Engineer: The target is a Bacillota protein of the ribosomal L7Ae/L30e/S12e/Gadd45 family, with this sequence: MKDKVLNYLGLAARGRLLVSGYNTCVFMIDKRKVRLLVIAEDLSENSIKKITGIAERKNVPYRIYGSMRELSHMTGKTDSGIFGVTDENLAKVISEKIDHRES

The starting binder is this nanobody: QVQLQESGGGLVQAGGSLRLSCAASGTILSDYDMGWYRQAPGKQREWVAGILSGSITAYADFVKGRFTISRDNAKNTVFLQMNSLKPEDTAVYYCNRANPGSLGDDEPWGKGTQVTVSS

This is the structural model for those sequences.
């Protein structure tokens, strides 16, 4: 099945509207460039807590969605489970699709 | 059978403008997320702009503020208005569904329309 959320993240990556990795995302949050964090479901509980804590303190929306494998494959970013979308309109499309997803 | 025809390309000097059109037959473009892509010789095809979720527009970082995507549903046509053109915008431009899989071999691509920006 082709997942629209993963497809939109792929477009973000190809349009240079996606940053990846804990340190890069934290840096870009501090620069107020991140419009939405997307966090893999299969990250460790500690990793999720650390990055969501930062996002909450900095008032950055986030969603926990997808596996590290799926996100890395679609975005072309290896060894990452934390992604920052830097475009407002893509962030809106992605968050709305996650929120309205049904299984 | 779905067919996409790109038009409106040409030779233009840096700082100039062009308006590309993408007409479709065999499908209704408003049913799909649509996008513009470009490919320069020897380079990978790049996503440039999209109309997503029916009406939301998004742009690659390297064209933001210069390009505008739009759609005329009555004419079943998607447009790309390109302003403040630069030599690095030189490429063949294609329209297709706004899907990263459309960069692969299995997607129907048109012939594209050549845009050449001279300094």
């Amino acid at each position: 099945m082709k997942d629209k959320v993963l497809n939109y993240l792929g477009l973000a990556a190809r349009g240079r509207l996606l940053v990846s990795g804990y340190n890069t995302c934290v840096f870009m949050i501090d620069k107020r460039k991140v419009r939405l964090l997307v966090i893999a479901e299969d990250l460790s509980e500690n990793s999720i807590k650390k990055i969501t804590g930062i996002a909450e303190r900095k008032n950055v929306p986030y969603r926990i969605y997808g596996s590290m494998r799926e996100l890395s494959h679609m975005t072309g970013k290896t060894d990452s489970g934390i992604f920052g979308v830097t475009d407002e309109n893509l962030a809106k499309v992605i968050s709305e699709k996650i929120d309205h997803r049904e299984s | 059978q779905v067919q996409l025809q790109e038009s409106g390309g040409g030779l233009v000097q840096a700082g100039g403008s062009l308006r590309l059109s993408c007409a479709a037959s065999g499908t209704i473009l408003s049913d799909y997320d649509m996008g513009w892509y470009r490919q320069a010789p020897g380079k990978q095809r790049e996503w440039v702009a999209g109309i997503l979720s029916g009406s939301i527009t998004a742009y690659a970082d390297f064209v933001k503020g210069r390009f505008t995507i739009s759609r005329d549903n009555a004419k079943n046509t998607v447009f790309l208005q390109m302003n403040s053109l630069k030599p690095e915008d030189t490429a063949v431009y294609y329209c297709n569904r706004a899907n990263p899989g459309s960069l692969g071999d299995d997607e129907p691509w048109g012939k594209g329309t050549q845009v050449t920006v001279s300094s």

Where do the two meet?

Analyst: The site is mostly helical. One part runs along the target's N-terminal region, including Lys4, Asn7, Tyr8, Leu11 and Arg14, into a loop at Arg16 and Leu17. Another includes its loop residue Asp87 and the helical residues Asn89, Leu90 and Val93. The nanobody covers this surface with all three CDR loops and some framework. Numbering is sequential along each chain and follows no antibody scheme. The structures and binding effects described here may be plausible, but all are computed and none is measured.

Engineer: Take the starting design as the baseline. What happens when binder Tyr59, in CDR2, goes to Ala?

Analyst: Predicted affinity rises, and this candidate becomes the baseline. The tyrosine only grazes target Leu17, as does the alanine, so the ring appears to offer the interface little. Elsewhere, binder Glu46 loses its salt bridge to target Arg16. These contacts do not explain the gain.

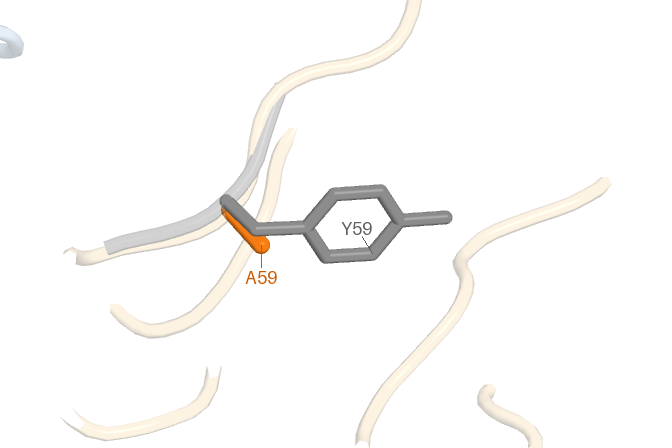
Binder Tyr59 to Ala, with the old side chain gray and the new one orange; target residues, blue in close-ups, are too distant to appear here. The close-ups each come from a single predicted structure, whose polar contacts are dashed; the text follows the consensus of the predictions, so the two can differ.

Engineer: What about Gly54 to Asp, also in CDR2?

Analyst: Predicted affinity falls sharply, so Gly54 stays. The glycine has no lasting contact with the target, whereas the aspartate forms a salt bridge with target Lys4 and a hydrogen bond to target Tyr8. Those are already the partners of binder Asp33. The pose shifts, and Asp33 loses both bonds along with its packing against Tyr8. Binder Trp47 and Leu52 gain some packing, but the new carboxylate seems to displace an existing anchor, at a net cost.

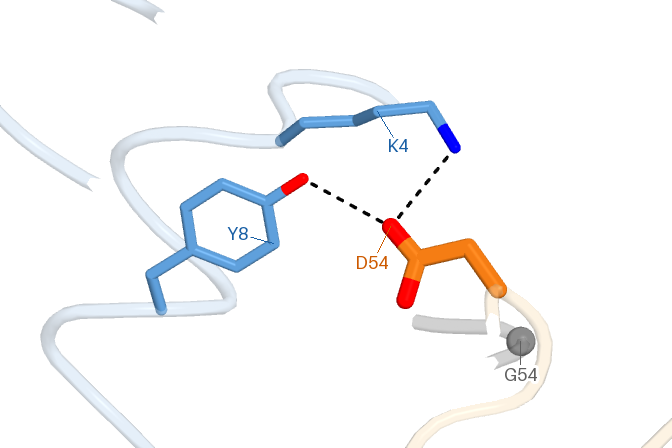
Gly54 to Asp beside target Lys4 and Tyr8, with the old binder laid onto the new pose.

Engineer: How does Asp33 to Asn, in CDR1, fare?

Analyst: It is expected to reduce affinity greatly and is not kept. Asp33 pairs its charge with target Lys4 while hydrogen bonding to and resting against target Tyr8. Asparagine has a similar shape and can hydrogen bond, but it is neutral. The candidate cannot be placed reliably on the target, so the missing charge is an inferred cause.

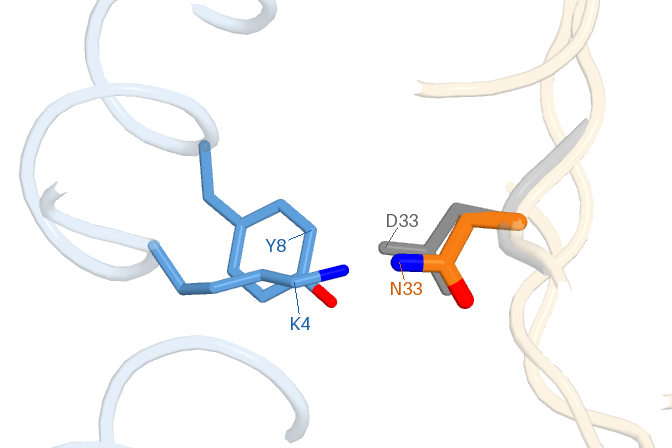
Asp33 to Asn, overlaid on the baseline pose near target Lys4 and Tyr8.

Engineer: And Leu52 to Met, in CDR2?

Analyst: Predicted affinity falls, and the baseline keeps leucine. Leu52 lies against target Tyr8 and Val93. Methionine retains both and also reaches target Leu90, while binder Trp47 gains contact with target Leu17. However, binder Ser53 loses its contact with Val93, and binder Ala58 its contact with Leu90. The longer side chain may unsettle the rest of CDR2.

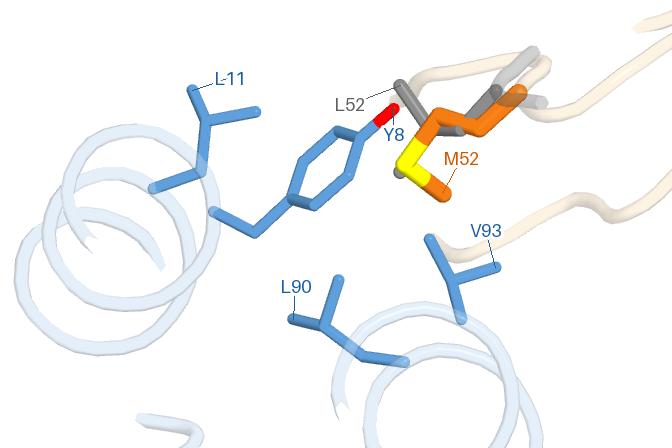
Leu52 to Met among target Tyr8, Leu11, Leu90 and Val93.

Engineer: What does Asp33 to Ser do?

Analyst: It brings a large fall in predicted affinity, and Asp33 stays. No dependable binding arrangement emerges. Serine offers a hydroxyl, but it is shorter than aspartate and cannot form the salt bridge to target Lys4. As with asparagine, polarity alone appears insufficient.

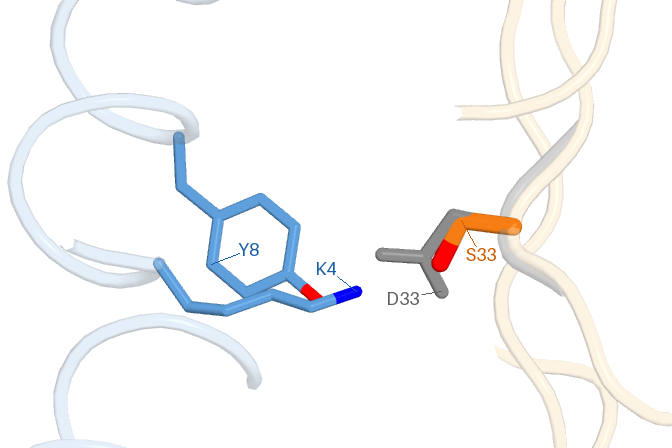
Asp33 to Ser, overlaid on the baseline pose near target Lys4 and Tyr8.

Engineer: Suppose the mutation is Thr57 to Phe, in CDR2.

Analyst: Predicted affinity falls steeply, leaving the baseline as it is. Thr57 makes a backbone hydrogen bond with target Asn89. Such a bond might seem indifferent to the side chain, but a bulky ring could prevent the close approach it needs. That remains a guess, because this candidate's position on the target is uncertain.

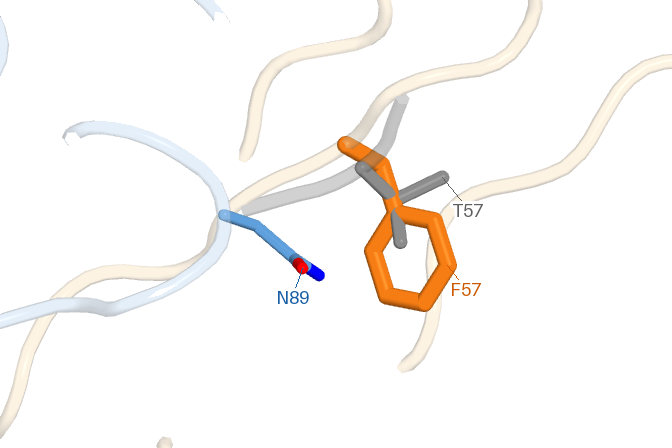
Thr57 to Phe, overlaid on the baseline pose next to target Asn89.

Engineer: What if CDR2 takes Ser53 to Ala, Thr57 to Ser and Ala58 to Lys together?

Analyst: The combination is expected to reduce affinity severely, and none of it carries forward. In the baseline, Ser53 touches target Val93, Thr57 bonds to target Asn89, and Ala58 sits against target Leu90. The candidate has no trustworthy pose to compare. A long, charged lysine could fit poorly where a methyl group meets a leucine, but the mutations cannot be judged separately.

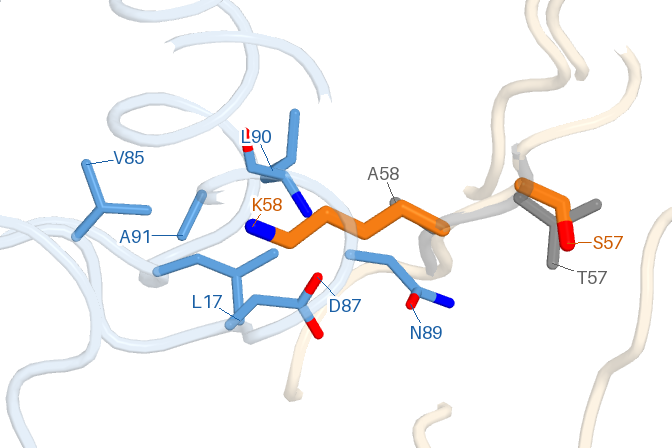
Ala58 to Lys and Thr57 to Ser, overlaid on the baseline pose near target Leu17, Asp87, Asn89 and Leu90.

Engineer: In CDR3, how about Asn99 to Asp, Gly101 to Ala and Ser102 to Asn?

Analyst: Predicted affinity rises, and all three enter the baseline. Asn99 rests against target Asn7, whereas Asp99 forms a salt bridge with target Lys2. Binder position 101 has no persistent contact before or after, and position 102 gives up a faint touch on Lys2. An acid near the target's lysine-bearing N terminus is a plausible source of the gain, although this candidate does not isolate it.

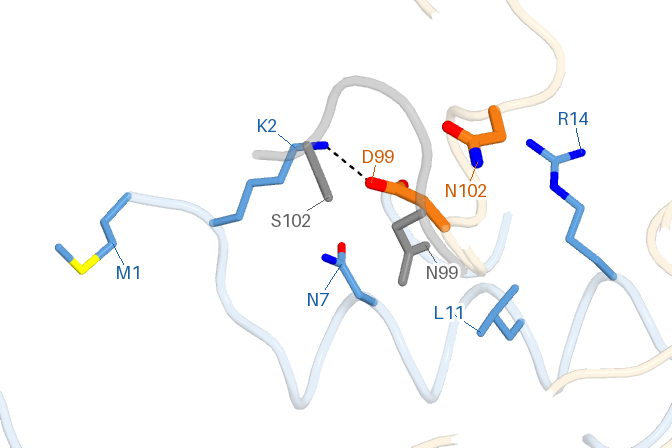
Asn99 to Asp and Ser102 to Asn, with target Met1, Lys2, Asn7, Leu11 and Arg14.

Engineer: Back in CDR2, what comes of Ser53 to Asn?

Analyst: Predicted affinity is about the same, so the baseline retains serine. Asparagine preserves the contact with target Val93 and adds a hydrogen bond to target Lys97. That bond may do little more than replace the ones both groups would otherwise make with water.

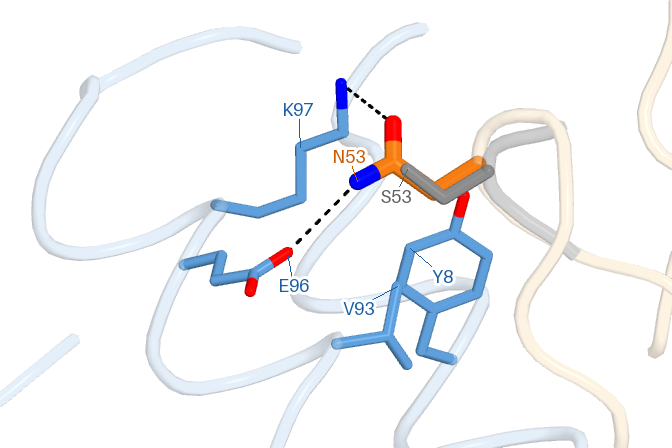
Ser53 to Asn, with target Tyr8, Val93, Glu96 and Lys97.

Engineer: And Ser53 to Asp?

Analyst: Again predicted affinity holds roughly level, and serine stays. Aspartate still touches target Val93 and makes a salt bridge with target Lys97, but it also lies close to the negative charge of target Glu96. Attraction and repulsion may offset each other. With the asparagine result, this suggests that reaching Lys97 offers little net benefit.

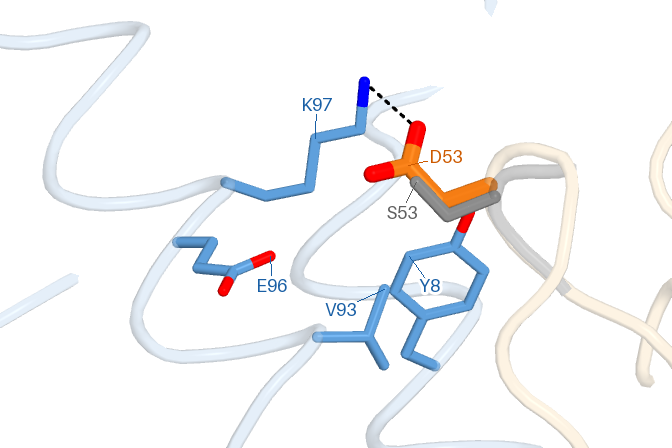
Ser53 to Asp, with target Tyr8, Val93, Glu96 and Lys97.

Engineer: What is the effect of Leu52 to Ala?

Analyst: Predicted affinity falls a long way, and the candidate is set aside. In this baseline Leu52 presses against the ring of target Tyr8. With alanine, the nanobody finds no well-defined position. A lone methyl group is probably too short to supply that hydrophobic contact.

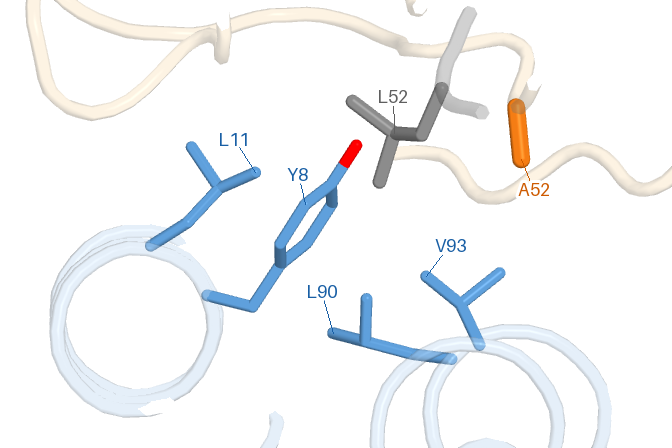
Leu52 to Ala among target Tyr8, Leu11, Leu90 and Val93.

Engineer: How does Pro100 to Leu, in CDR3, compare with the baseline?

Analyst: It is expected to enhance affinity and becomes the new baseline. Proline lies against target Asn7, Gly10 and Leu11. Leucine keeps the packing with Gly10 and Leu11, extends it to target Arg14, and makes a backbone hydrogen bond with Asn7. Binder Ala98 gains a backbone hydrogen bond to Asn7 as well. Proline lacks a backbone NH and restricts the chain's shape, so replacing it may help the loop form these bonds while the larger side chain covers more of the helix.

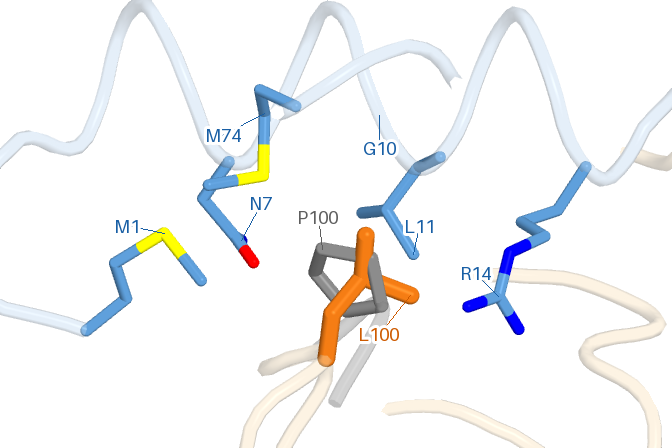
Pro100 to Leu, with target Asn7, Gly10, Leu11, Arg14 and Met74.

Engineer: What about Leu52 to Ile?

Analyst: Predicted affinity falls, so Leu52 remains. Isoleucine touches target Tyr8 and Val93 just as leucine does, but binder Ile56 loses its contact with target Lys92. Branching closer to the backbone may nudge the loop. As with methionine, a similar hydrophobic residue keeps the local partners while a neighbor loses its own.

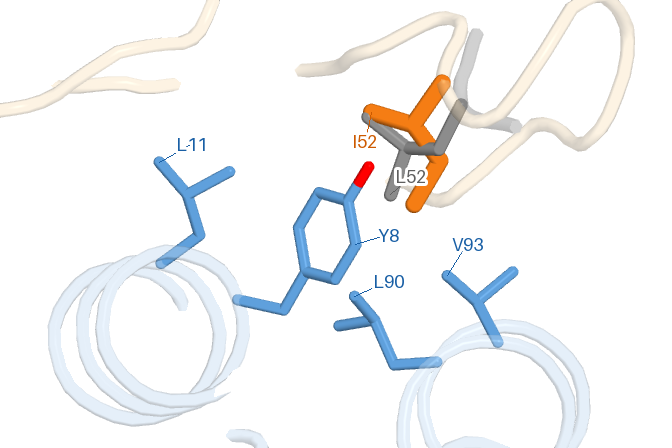
Leu52 to Ile among target Tyr8, Leu11, Leu90 and Val93.

Engineer: Consider Asp33 to Glu, Leu52 to Thr and Ser53 to Arg in one candidate.

Analyst: Together they are expected to reduce affinity greatly, and the baseline stands. The original residues engage target Lys4, Tyr8 and Val93, and no reliable complex is predicted with the replacements. Glutamate carries the charge farther out, threonine offers less hydrophobic surface, and arginine could bring positive charge near target Lys97. Any of these could matter, so whether glutamate alone is tolerated remains open.

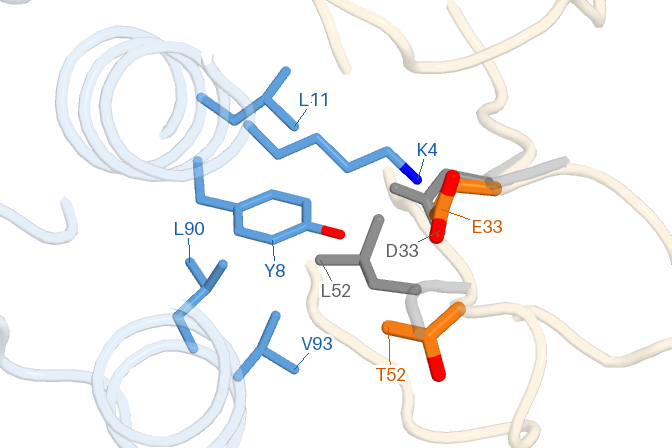
Asp33 to Glu and Leu52 to Thr, overlaid on the baseline pose near target Lys4, Tyr8, Leu11, Leu90 and Val93.

Engineer: And Asp33 to Asn with Thr57 to Ala and Leu100 to Pro?

Analyst: Predicted affinity falls sharply, and none is adopted. The binding geometry is too uncertain to assign new contacts. The candidate removes the charge that pairs with target Lys4 and restores proline where leucine's backbone bonds to target Asn7. Both choices are unfavorable in earlier single comparisons. The effect of alanine at binder position 57, beside target Asn89, cannot be separated from theirs.

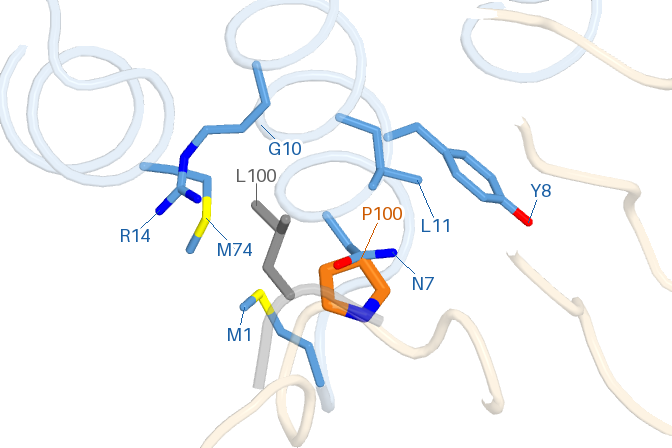
Leu100 to Pro, overlaid on the baseline pose near target Asn7, Gly10, Leu11 and Arg14.

Engineer: What happens with Leu52 to Ser, Ser53 to Asp and Ala101 to Val?

Analyst: There is a large fall in predicted affinity, so the baseline is unchanged. Leu52 ordinarily meets target Tyr8 and Val93, Ser53 also touches Val93, and Ala101 only brushes target Met1. The candidate has no convincing placement. Losing leucine is the likeliest cause, since Ser53 to Asp alone makes little difference and every single replacement of Leu52 does harm. A contribution from valine cannot be excluded.

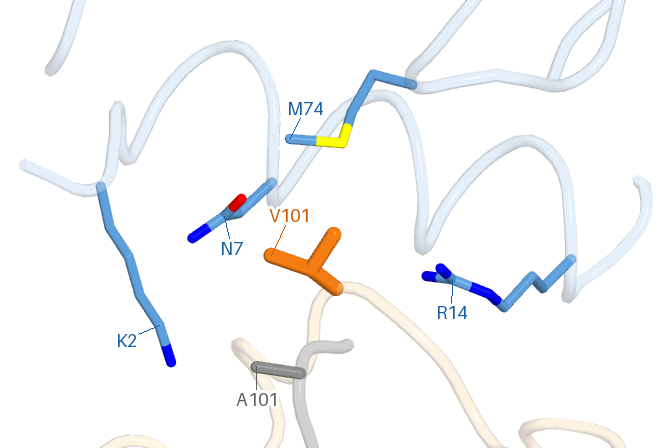
Ala101 to Val, with target Lys2, Asn7, Arg14 and Met74.

Engineer: How does Asp99 to Thr, in CDR3, turn out?

Analyst: This mutation is expected to reduce affinity, and Asp99 is retained. In the current baseline, the aspartate lies against target Met1 and hydrogen bonds to its backbone, in place of the earlier salt bridge to target Lys2. Threonine loses those contacts and only skims target Asn7. Binder Leu100 also trades contact with target Leu11 for target Met74. Aspartate may therefore help seat CDR3 at the target's N terminus, though its exact partner varies.

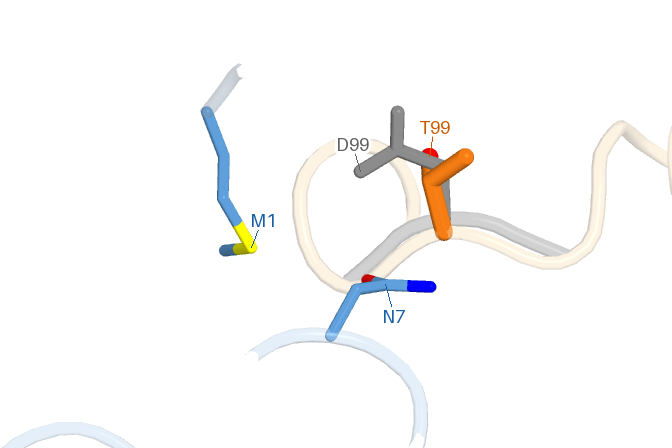
Asp99 to Thr, with target Met1 and Asn7.

Engineer: Which design comes out best overall?

Analyst: The one carrying Tyr59 to Ala, Asn99 to Asp, Gly101 to Ala, Ser102 to Asn and Pro100 to Leu. Its predicted affinity is far above that of the start, and its interface is modelled with confidence. Its sequence is: QVQLQESGGGLVQAGGSLRLSCAASGTILSDYDMGWYRQAPGKQREWVAGILSGSITAAADFVKGRFTISRDNAKNTVFLQMNSLKPEDTAVYYCNRADLANLGDDEPWGKGTQVTVSS

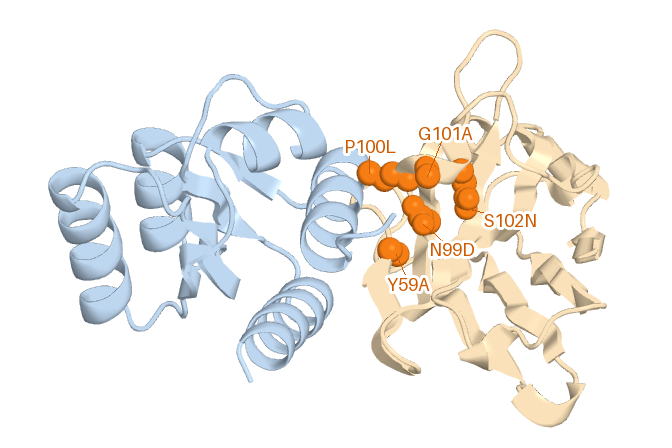
The whole final complex, with the target pale blue, the binder pale orange and the side chains that differ from the start as orange spheres.

Engineer: What does this target want from a binder?

Analyst: The predictions favor aspartate at binder position 33, facing target Lys4 and Tyr8, and leucine at 52, against target Tyr8 and Val93. In CDR3 they favor aspartate at 99 near the target's N terminus and leucine at 100 over target Gly10, Leu11 and Arg14, with a backbone able to hydrogen bond to target Asn7.

The favored design also keeps binder Ile56, Thr57 and the small Ala58 against the target helix bearing Asn89 and Leu90, and has alanine in place of tyrosine at 59. Framework Trp47, Ala60, Asp61 and Phe62 cover the target around Gly15 and Arg16, and binder Lys64 pairs with target Asp87, though no candidate tests these framework positions. Binder position 53 accepts serine, asparagine or aspartate about equally.

The predictions argue against a neutral residue at binder position 33, a competing acid at 54, a smaller or differently shaped side chain at 52, a bulky ring at 57 and proline at 100. Lysine at 58 is suspect but untested alone. On this surface, they favor new contacts that leave the Asp33 anchor and the CDR2 packing in place.